# Fitting a helical minibinder to the charged sheet of a DUF1499 protein

A binding site with acidic and basic side chains side by side poses an awkward problem: a charge placed to attract one residue may repel its neighbour. The DUF1499 domain-containing protein from Hydrogenibacillus presented such a site, built mostly from strands, with aromatic and aliphatic groups among the charges.

Target sequence: MTERAVPGPGYWLSRLVLGREESRDDAPYPALRTRYYREPKRRTFEAAKVLVEAGVFGLRPVHVDGERGEIVALRRTRWGTIDVTLTVYALQPFESAVDMLTARRGALGDFGAGYRLIAAMFRALDGRLRPAEPLR

Starting minibinder: MNFKYLIEEFKIELDKFIKEVSEIIKKYGGSEEGAAKLAEAVLLHKERLKRLVRIFKRSVKKAEKEAEQ

Computed backbone of the complex, before any changes:
């Protein structure tokens, strides 16, 4: 797997037709990799909930499920509506994980909005929570 | 690695899905609207399970790495 700090032109061109973006452990870009924190699920979830409910990045909550650790939100832009799902998992008593999924409504791509939104939310969470050590 | 917490996450998802399906059937029965809502609930459940499986796979890899000599 090739690791790059930022996506190249080919990635950005693909965003003209690709409307869905997600975080995952094996994402090629660090900004899109699953976040792991030395925090219990409850604390990680509350940090994410506070940000979404405060309306950061234009997010508005649609559904908040603390038991599942799931926040469903939307972001209305002049380029369309983006559906957002943020999920927190309990891994250990003091270790939790966060993944995000974005999907722009409509036939066209997200024009890079998914990448930017995930990266921005993860930066905000990284500033509020203690990171867990990565596997490597 | 203790998998107890991940097993609990799967249990939470299954329990909530069953409750959501039960509520849809009680409210809408076999109507066209009920069928559409059930289909949506099943699709969401599938996506949630996919994410749980990805996290589980990561946890297995982590446990294997910790066991290496």
């Amino acid at each position: 797997m090739t690791e790059r700090a930022v996506p190249g032109p080919g990635y950005w061109l693909s965003r003209l037709v690709l409307g869905r973006e997600e975080s995952r452990d094996d994402a090629p870009y660090p900004a899109l990799r699953t976040r792991y924190y030395r925090e219990p699920k409850r604390r990680t979830f509350e940090a994410a909930k506070v940000l979404v409910e405060a309306g950061v990045f234009g997010l508005r909550p649609v559904h908040v499920d603390g038991e599942r650790g799931e926040i469903v939100a939307l972001r209305r832009t002049r380029w369309g509506t983006i559906d957002v799902t943020l999920t927190v998992y309990a891994l250990q008593p003091f270790e939790s994980a966060v993944d995000m999924l974005t999907a722009r409504r409509g036939a066209l791509g997200d024009f890079g909005a998914g990448y930017r939104l995930i990266a921005a939310m993860f930066r905000a969470l990284d500033g509020r929570l203690r990171p867990a050590e990565p596997l490597r | 690695m203790n998998f107890k917490y991940l097993i609990e996450e799967f249990k939470i998802e299954l329990d909530k899905f069953i409750k959501e399906v039960s509520e849809i059937i009680k409210k809408y029965g076999g109507s066209e609207e009920g069928a559409a809502k059930l289909a949506e609930a099943v699709l969401l459940h599938k996506e949630r399970l996919k994410r749980l499986v990805r996290i589980f796979k990561r946890s297995v890899k982590k446990a294997e790495k910790e066991a290496e000599q």

The minibinder laid two helices against this surface. Each variant carried replacements in the incumbent, the best binder design up to that point. All structures and outcomes were computed, and none was confirmed by experiment.

## Variant 1

Next to the starting design, the variant with Glu8 to Asn and Lys57 to Glu was predicted to bind the target better. Neither position, in the first and second helix respectively, kept a steady hold on the target before or after. Elsewhere, binder Ile55 gained contact with target Tyr36, while binder Arg51 lost its hydrogen bond to target Tyr89. That trade did not clearly explain the gain. Both replacements were carried forward.

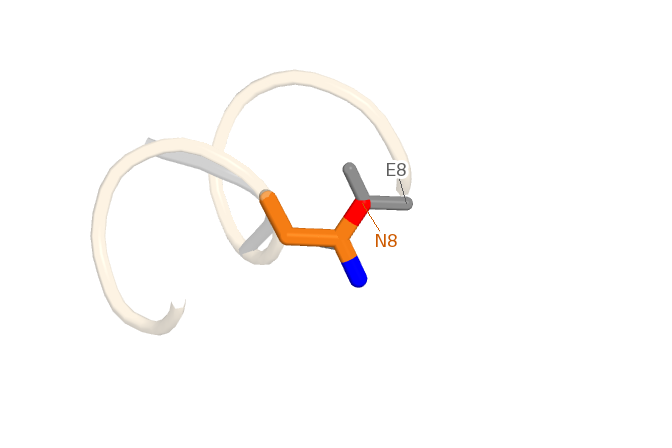
Glu8 to Asn, with no target residue near enough to draw; close-ups show old side chains in gray, new ones in orange and target residues in blue. These views use one predicted model apiece and draw its polar contacts as dashes; the text counts only contacts that most of the models share.

## Variant 2

Together, Tyr5 to Lys, Leu6 to Phe, Glu9 to Asp and Arg48 to Lys greatly reduced predicted affinity. The variant could not be placed reliably on the target. In the incumbent, Tyr5 had covered target residues Ala90 to Pro93, and Glu9 had reached both target Lys41 and the Ala90 backbone. Removing the ring or shortening the acid may have loosened this anchorage, though neither was tested alone.

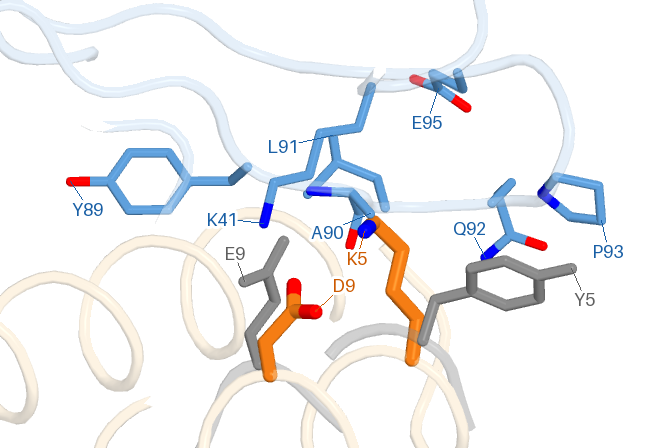
Glu9 to Asp and Tyr5 to Lys, laid onto the incumbent's pose near target Lys41 and Tyr89 to Pro93.

## Variant 3

Given Glu13 to Leu, Phe17 to Leu, Glu20 to Lys and Ser59 to Glu, the variant was expected to fall far short of the incumbent in binding. No dependable complex emerged. Binder Glu13 and Glu20 had both formed salt bridges with target Arg68, so removing one charge and reversing the other probably left that arginine poorly compensated.

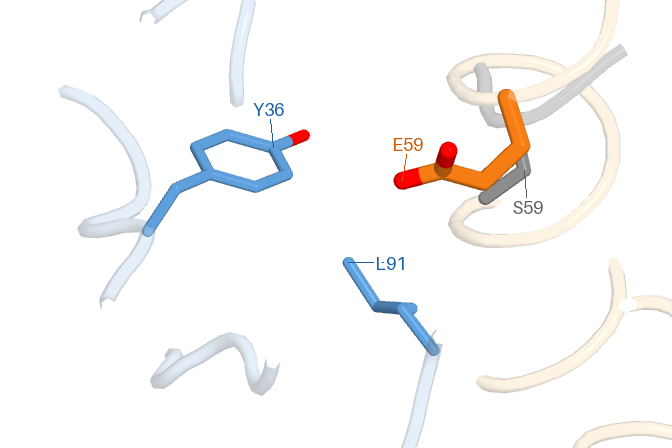
Ser59 to Glu, laid onto the incumbent's pose beside target Tyr36 and Leu91.

## Variant 4

Compared with the incumbent, the variant with Ile7 to Glu and Lys61 to Arg was predicted to bind worse. Neither position engaged the target consistently. Binder Arg51, however, lost its salt bridge with target Glu70 and came near the positive target Arg20, suggesting an indirect electrostatic cost.

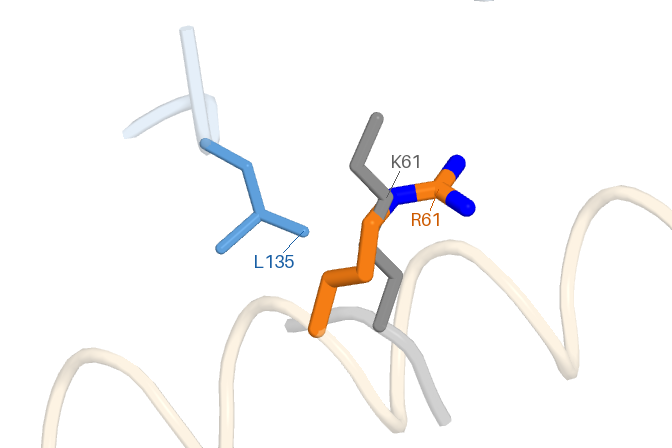
Lys61 to Arg, with target Leu135.

## Variant 5

Val53 to Thr and Arg58 to His enhanced computed affinity. In the second helix, Arg58 had formed a salt bridge with target Asp25. Histidine gave this up but rested against target Tyr36 and hydrogen-bonded to it, while keeping contact with target Leu135. Binder Arg51 also regained its hydrogen bond to target Tyr89. A compact polar ring may have suited the tyrosine, although Thr53, which had no steady target partner, could have contributed. Both replacements were kept.

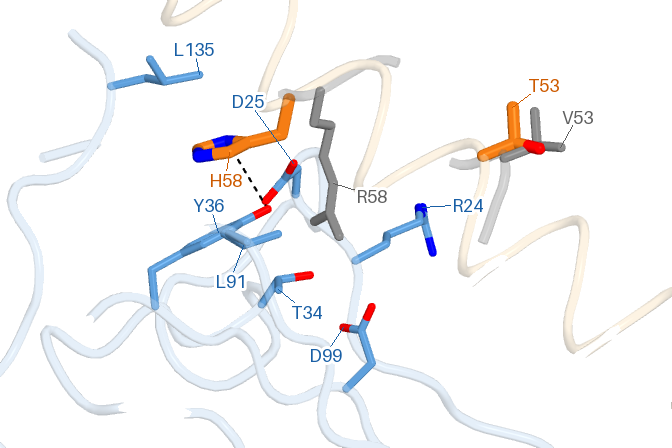
Arg58 to His and Val53 to Thr, with target residues including Asp25, Tyr36 and Leu135.

## Variant 6

With Tyr5 to Arg, Arg48 to Val, Arg54 to Phe and His58 to Ser, expected binding fell far below the incumbent's. The binder's placement became uncertain. The replacements removed two rings that had lain against the target and two arginines that had paired with target Glu70 and Glu22, so the damage may have been spread across both helices.

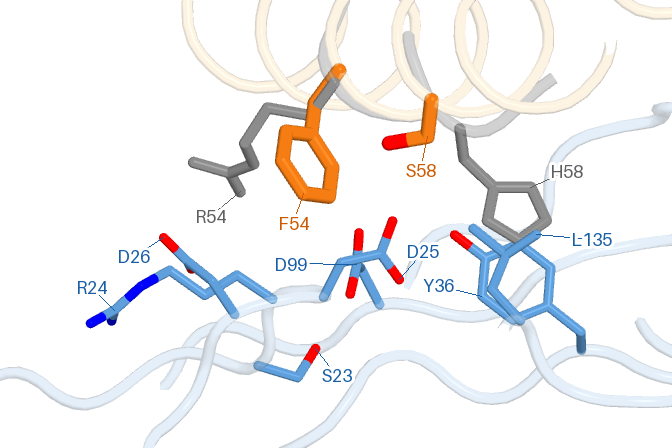
His58 to Ser and Arg54 to Phe, laid onto the incumbent's pose near target Arg24, Asp25 and Tyr36.

## Variant 7

Next to the incumbent, the variant with Asn2 to Gly and Leu52 to Val bound worse in the prediction. Gly2 preserved the backbone hydrogen bond to target Gln92, and Val52 still met target Tyr89, so the contacts left the loss unexplained. Valine's smaller size and weaker preference for helices offered one possible cause.

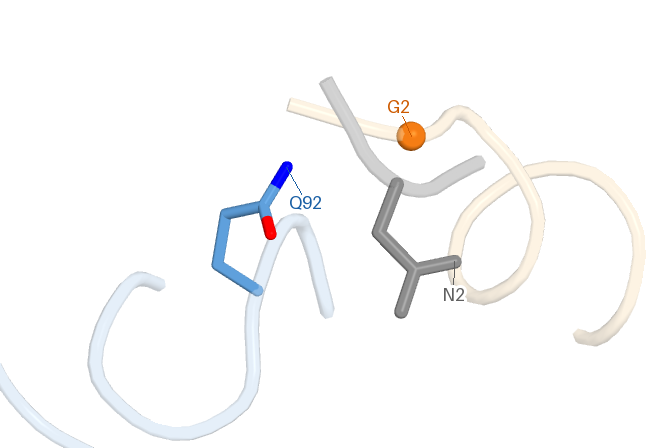
Asn2 to Gly, beside target Gln92.

## Variant 8

Glu47 to His and Arg48 to Phe sharply reduced predicted affinity, and no trustworthy binding arrangement was found. These adjacent binder residues had matched opposite charges on the target's strands, Glu47 with target Arg20 and Arg48 with target Glu70. Two largely neutral rings presumably could not replace that pairing.

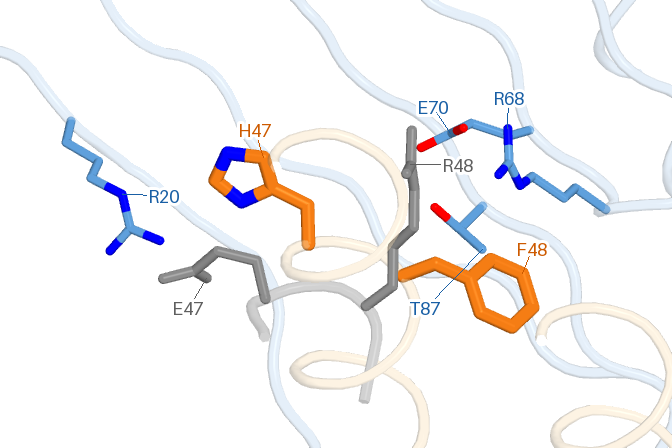
Arg48 to Phe and Glu47 to His, with target Arg20, Arg68, Glu70 and Thr87.

## Variant 9

Given Arg51 to His and Ile55 to Glu, the variant was expected to trail the incumbent in binding by a wide margin. Its position on the target was unresolved. Binder Ile55 had nestled among target Tyr36, Tyr89 and Leu91, where a carboxylate would probably pay heavily for shedding water. The shorter His51 may also have missed the hydrogen bond to target Tyr89.

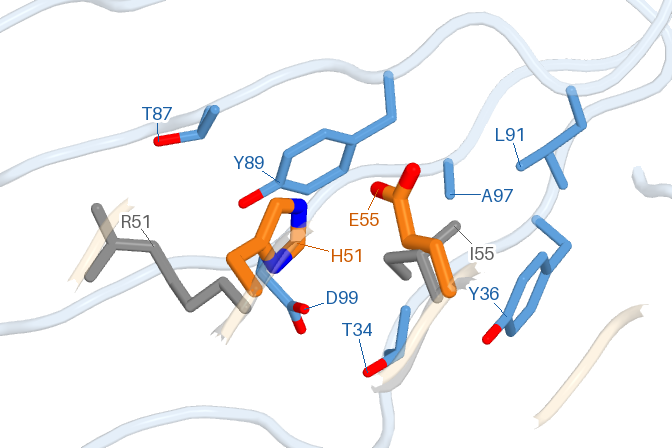
Ile55 to Glu and Arg51 to His, laid onto the incumbent's pose near target Tyr36, Tyr89 and Leu91.

## Variant 10

The variant with Lys16 to Arg and Glu47 to Asp was modelled as binding far worse than the incumbent. Asp47 kept the salt bridge with target Arg20. Lys16, though, had bridged target Asp65 and Glu67, whereas arginine paired with target Glu70 and lay against the positive Arg68. Binder Glu20 also lost its bridge to target Arg68. Conserving charge was apparently insufficient when the side chain's shape changed its partners.

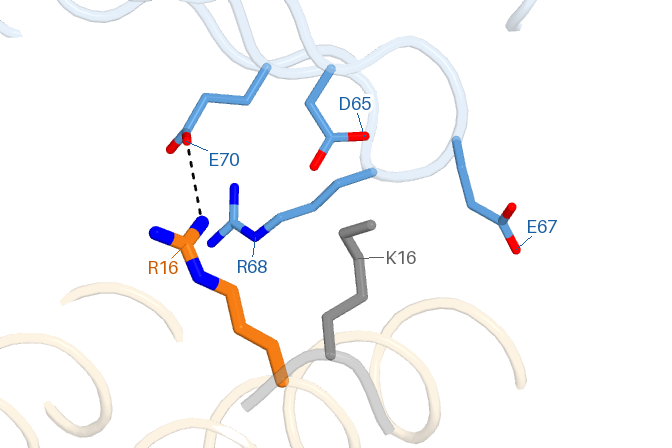
Lys16 to Arg, among target Asp65, Glu67, Arg68 and Glu70.

## Variant 11

Asn2 to Thr and Glu9 to Pro greatly lowered computed affinity. Thr2 only grazed target Leu91 and Gln92, without the earlier backbone hydrogen bond. Pro9 lost both the salt bridge to target Lys41 and the hydrogen bond to the target's Ala90 backbone. Lacking an amide hydrogen, proline may also have disturbed the first helix.

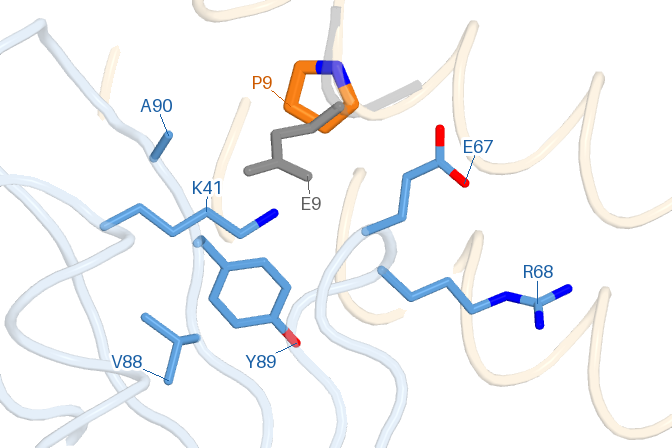
Glu9 to Pro, with target residues including Lys41, Tyr89 and Ala90.

## Variant 12

Given Ala35 to Arg, Ala41 to Leu, Ser59 to His and Glu64 to Leu, the variant was expected to surpass the incumbent in binding. Of these, only position 59 steadily met the target: serine had merely brushed target Leu91, whereas histidine lay against target Tyr36 and took over the hydrogen bond from binder His58.

Binder Met1 now reached target Leu91, and binder Arg54 engaged target Arg24 and the Ser23 backbone. In exchange, binder Arg51 lost its hydrogen bond to target Tyr89, and binder Ile55 left target Leu91. His59 was a plausible but unisolated source of the gain. All four replacements were carried forward.

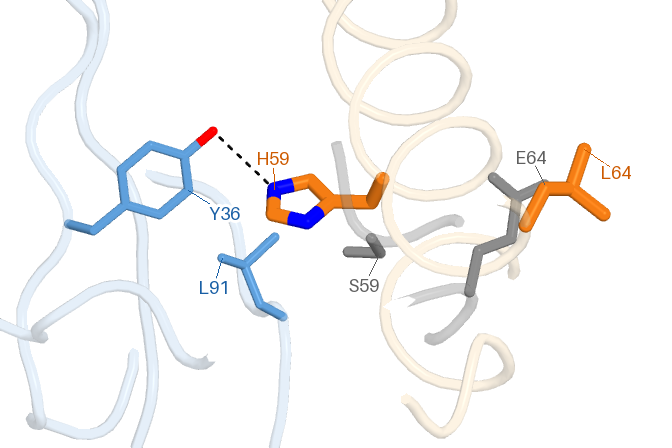
Ser59 to His and Glu64 to Leu, with target Tyr36 and Leu91.

## Variant 13

Against the new incumbent, the variant with Lys16 to His and Arg48 to Gln was predicted to bind far worse. It settled into no convincing pose. The two original side chains had supplied positive charge to target Asp65, Glu67 and Glu70, a role that glutamine and a mostly uncharged histidine were unlikely to fill.

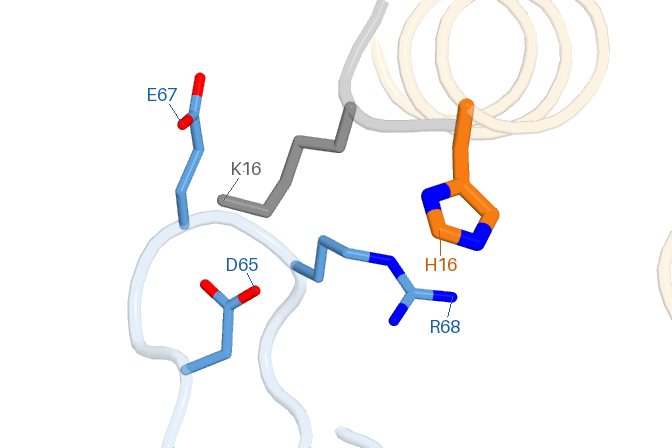
Lys16 to His, with target Asp65, Glu67 and Arg68.

## Variant 14

Tyr5 to Pro, Glu13 to Leu, His58 to Arg and His59 to Ser reduced predicted affinity. Pro5 still touched target Leu91 and Gln92, and Arg58 kept contact with target Asp25. Leu13 leaned on target Arg68 but could not form the salt bridge, and Ser59 let go of target Tyr36. Binder Arg51 also parted from target Glu70. These polar losses may have outweighed the new packing.

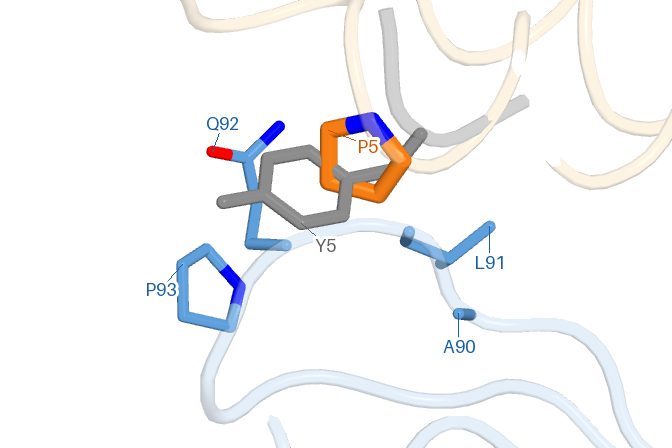
Tyr5 to Pro, against target Ala90, Leu91, Gln92 and Pro93.

## Variant 15

With Lys16 to Phe and Glu66 to Gln, the variant was expected to fall far short of the incumbent in binding. Phe16 touched target Arg68 but offered no charge to target Asp65 or Glu67, and binder Glu20 lost its salt bridge. Position 66 had no lasting target contact in either form, making the missing lysine the likelier cause.

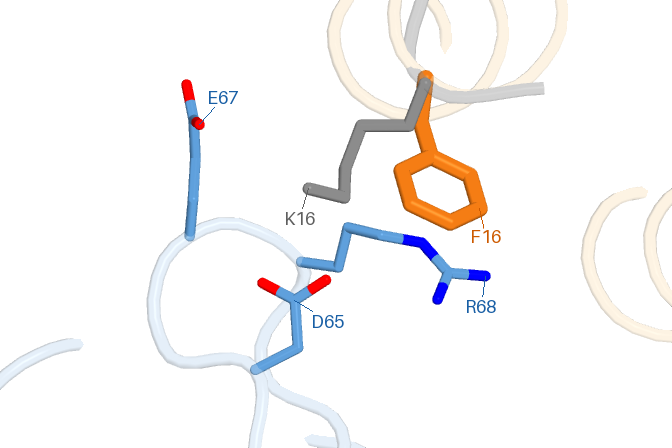
Lys16 to Phe, with target Asp65, Glu67 and Arg68.

## Variant 16

Next to the incumbent, the variant with Glu13 to Asp, Ala39 to Lys, Glu40 to Lys and His59 to Ser was computed to bind worse. Asp13 retained the salt bridge with target Arg68, and neither lysine found a steady target partner. Ser59 again gave up target Tyr36, and binder Met1 lost target Leu91. Despite new polar contacts elsewhere, the result echoed variant 14, supporting a role for His59 without proving it.

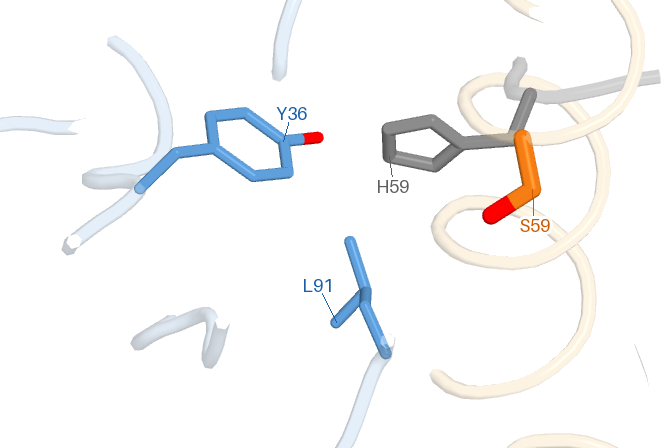
His59 to Ser, beside target Tyr36 and Leu91.

## Variant 17

Arg48 to Glu, Arg54 to Gly, Ile55 to Leu and Lys62 to Ser greatly reduced modelled affinity. The binder shifted on the target. Glu48 hydrogen-bonded to target Tyr89 and Leu55 touched target Tyr36 and Tyr89, but the two arginines' bridges to target Glu70 and Glu22 were gone. Binder Met1 and Tyr5 also slipped off target Leu91, suggesting that changes in the second helix had displaced the first.

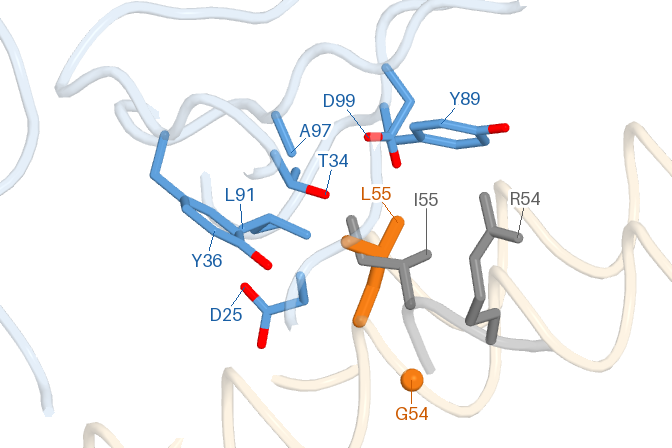
Ile55 to Leu and Arg54 to Gly, with target residues including Asp25, Tyr36 and Tyr89.

## What the target wanted from a binder

Variant 12 was the best overall, with a confidently modelled interface and far better predicted binding than the starting design. It combined its own replacements with those of variants 1 and 5.

Final sequence: MNFKYLINEFKIELDKFIKEVSEIIKKYGGSEEGRAKLAELVLLHKERLKRLTRIFEHHVKKALKEAEQ

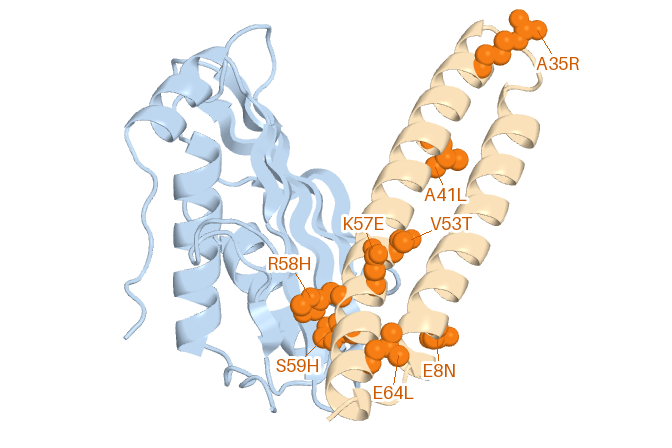
The final complex, with the target pale blue, the binder pale orange and side chains that differ from the start as orange spheres.

The predictions favored precisely placed charges. On the first helix, binder Glu9 met target Lys41, binder Lys16 met target Asp65 and Glu67, and binder Glu13 and Glu20 met target Arg68. On the second, an acid at position 47 faced target Arg20, arginines at 48 and 51 faced target Glu70, and another at 54 faced target Glu22.

They also favored nonpolar cover for the target's exposed rings and leucine: binder Met1, Tyr5 and Leu6 around target Leu91, and binder Leu52 and Ile55 over target Tyr89. Histidines at binder positions 58 and 59 each arrived with a gain, suggesting that target Tyr36 suited a neighbouring ring able to hydrogen-bond.

The predictions argued against removing or reversing the paired charges, placing an acid at binder position 55, or putting proline at position 9. Every variant that altered binder Glu9, Lys16 or Arg48 fared far worse, even when the charge was conserved. Because replacements always came in groups, these preferences remained inferences from recurring patterns and modelled contacts.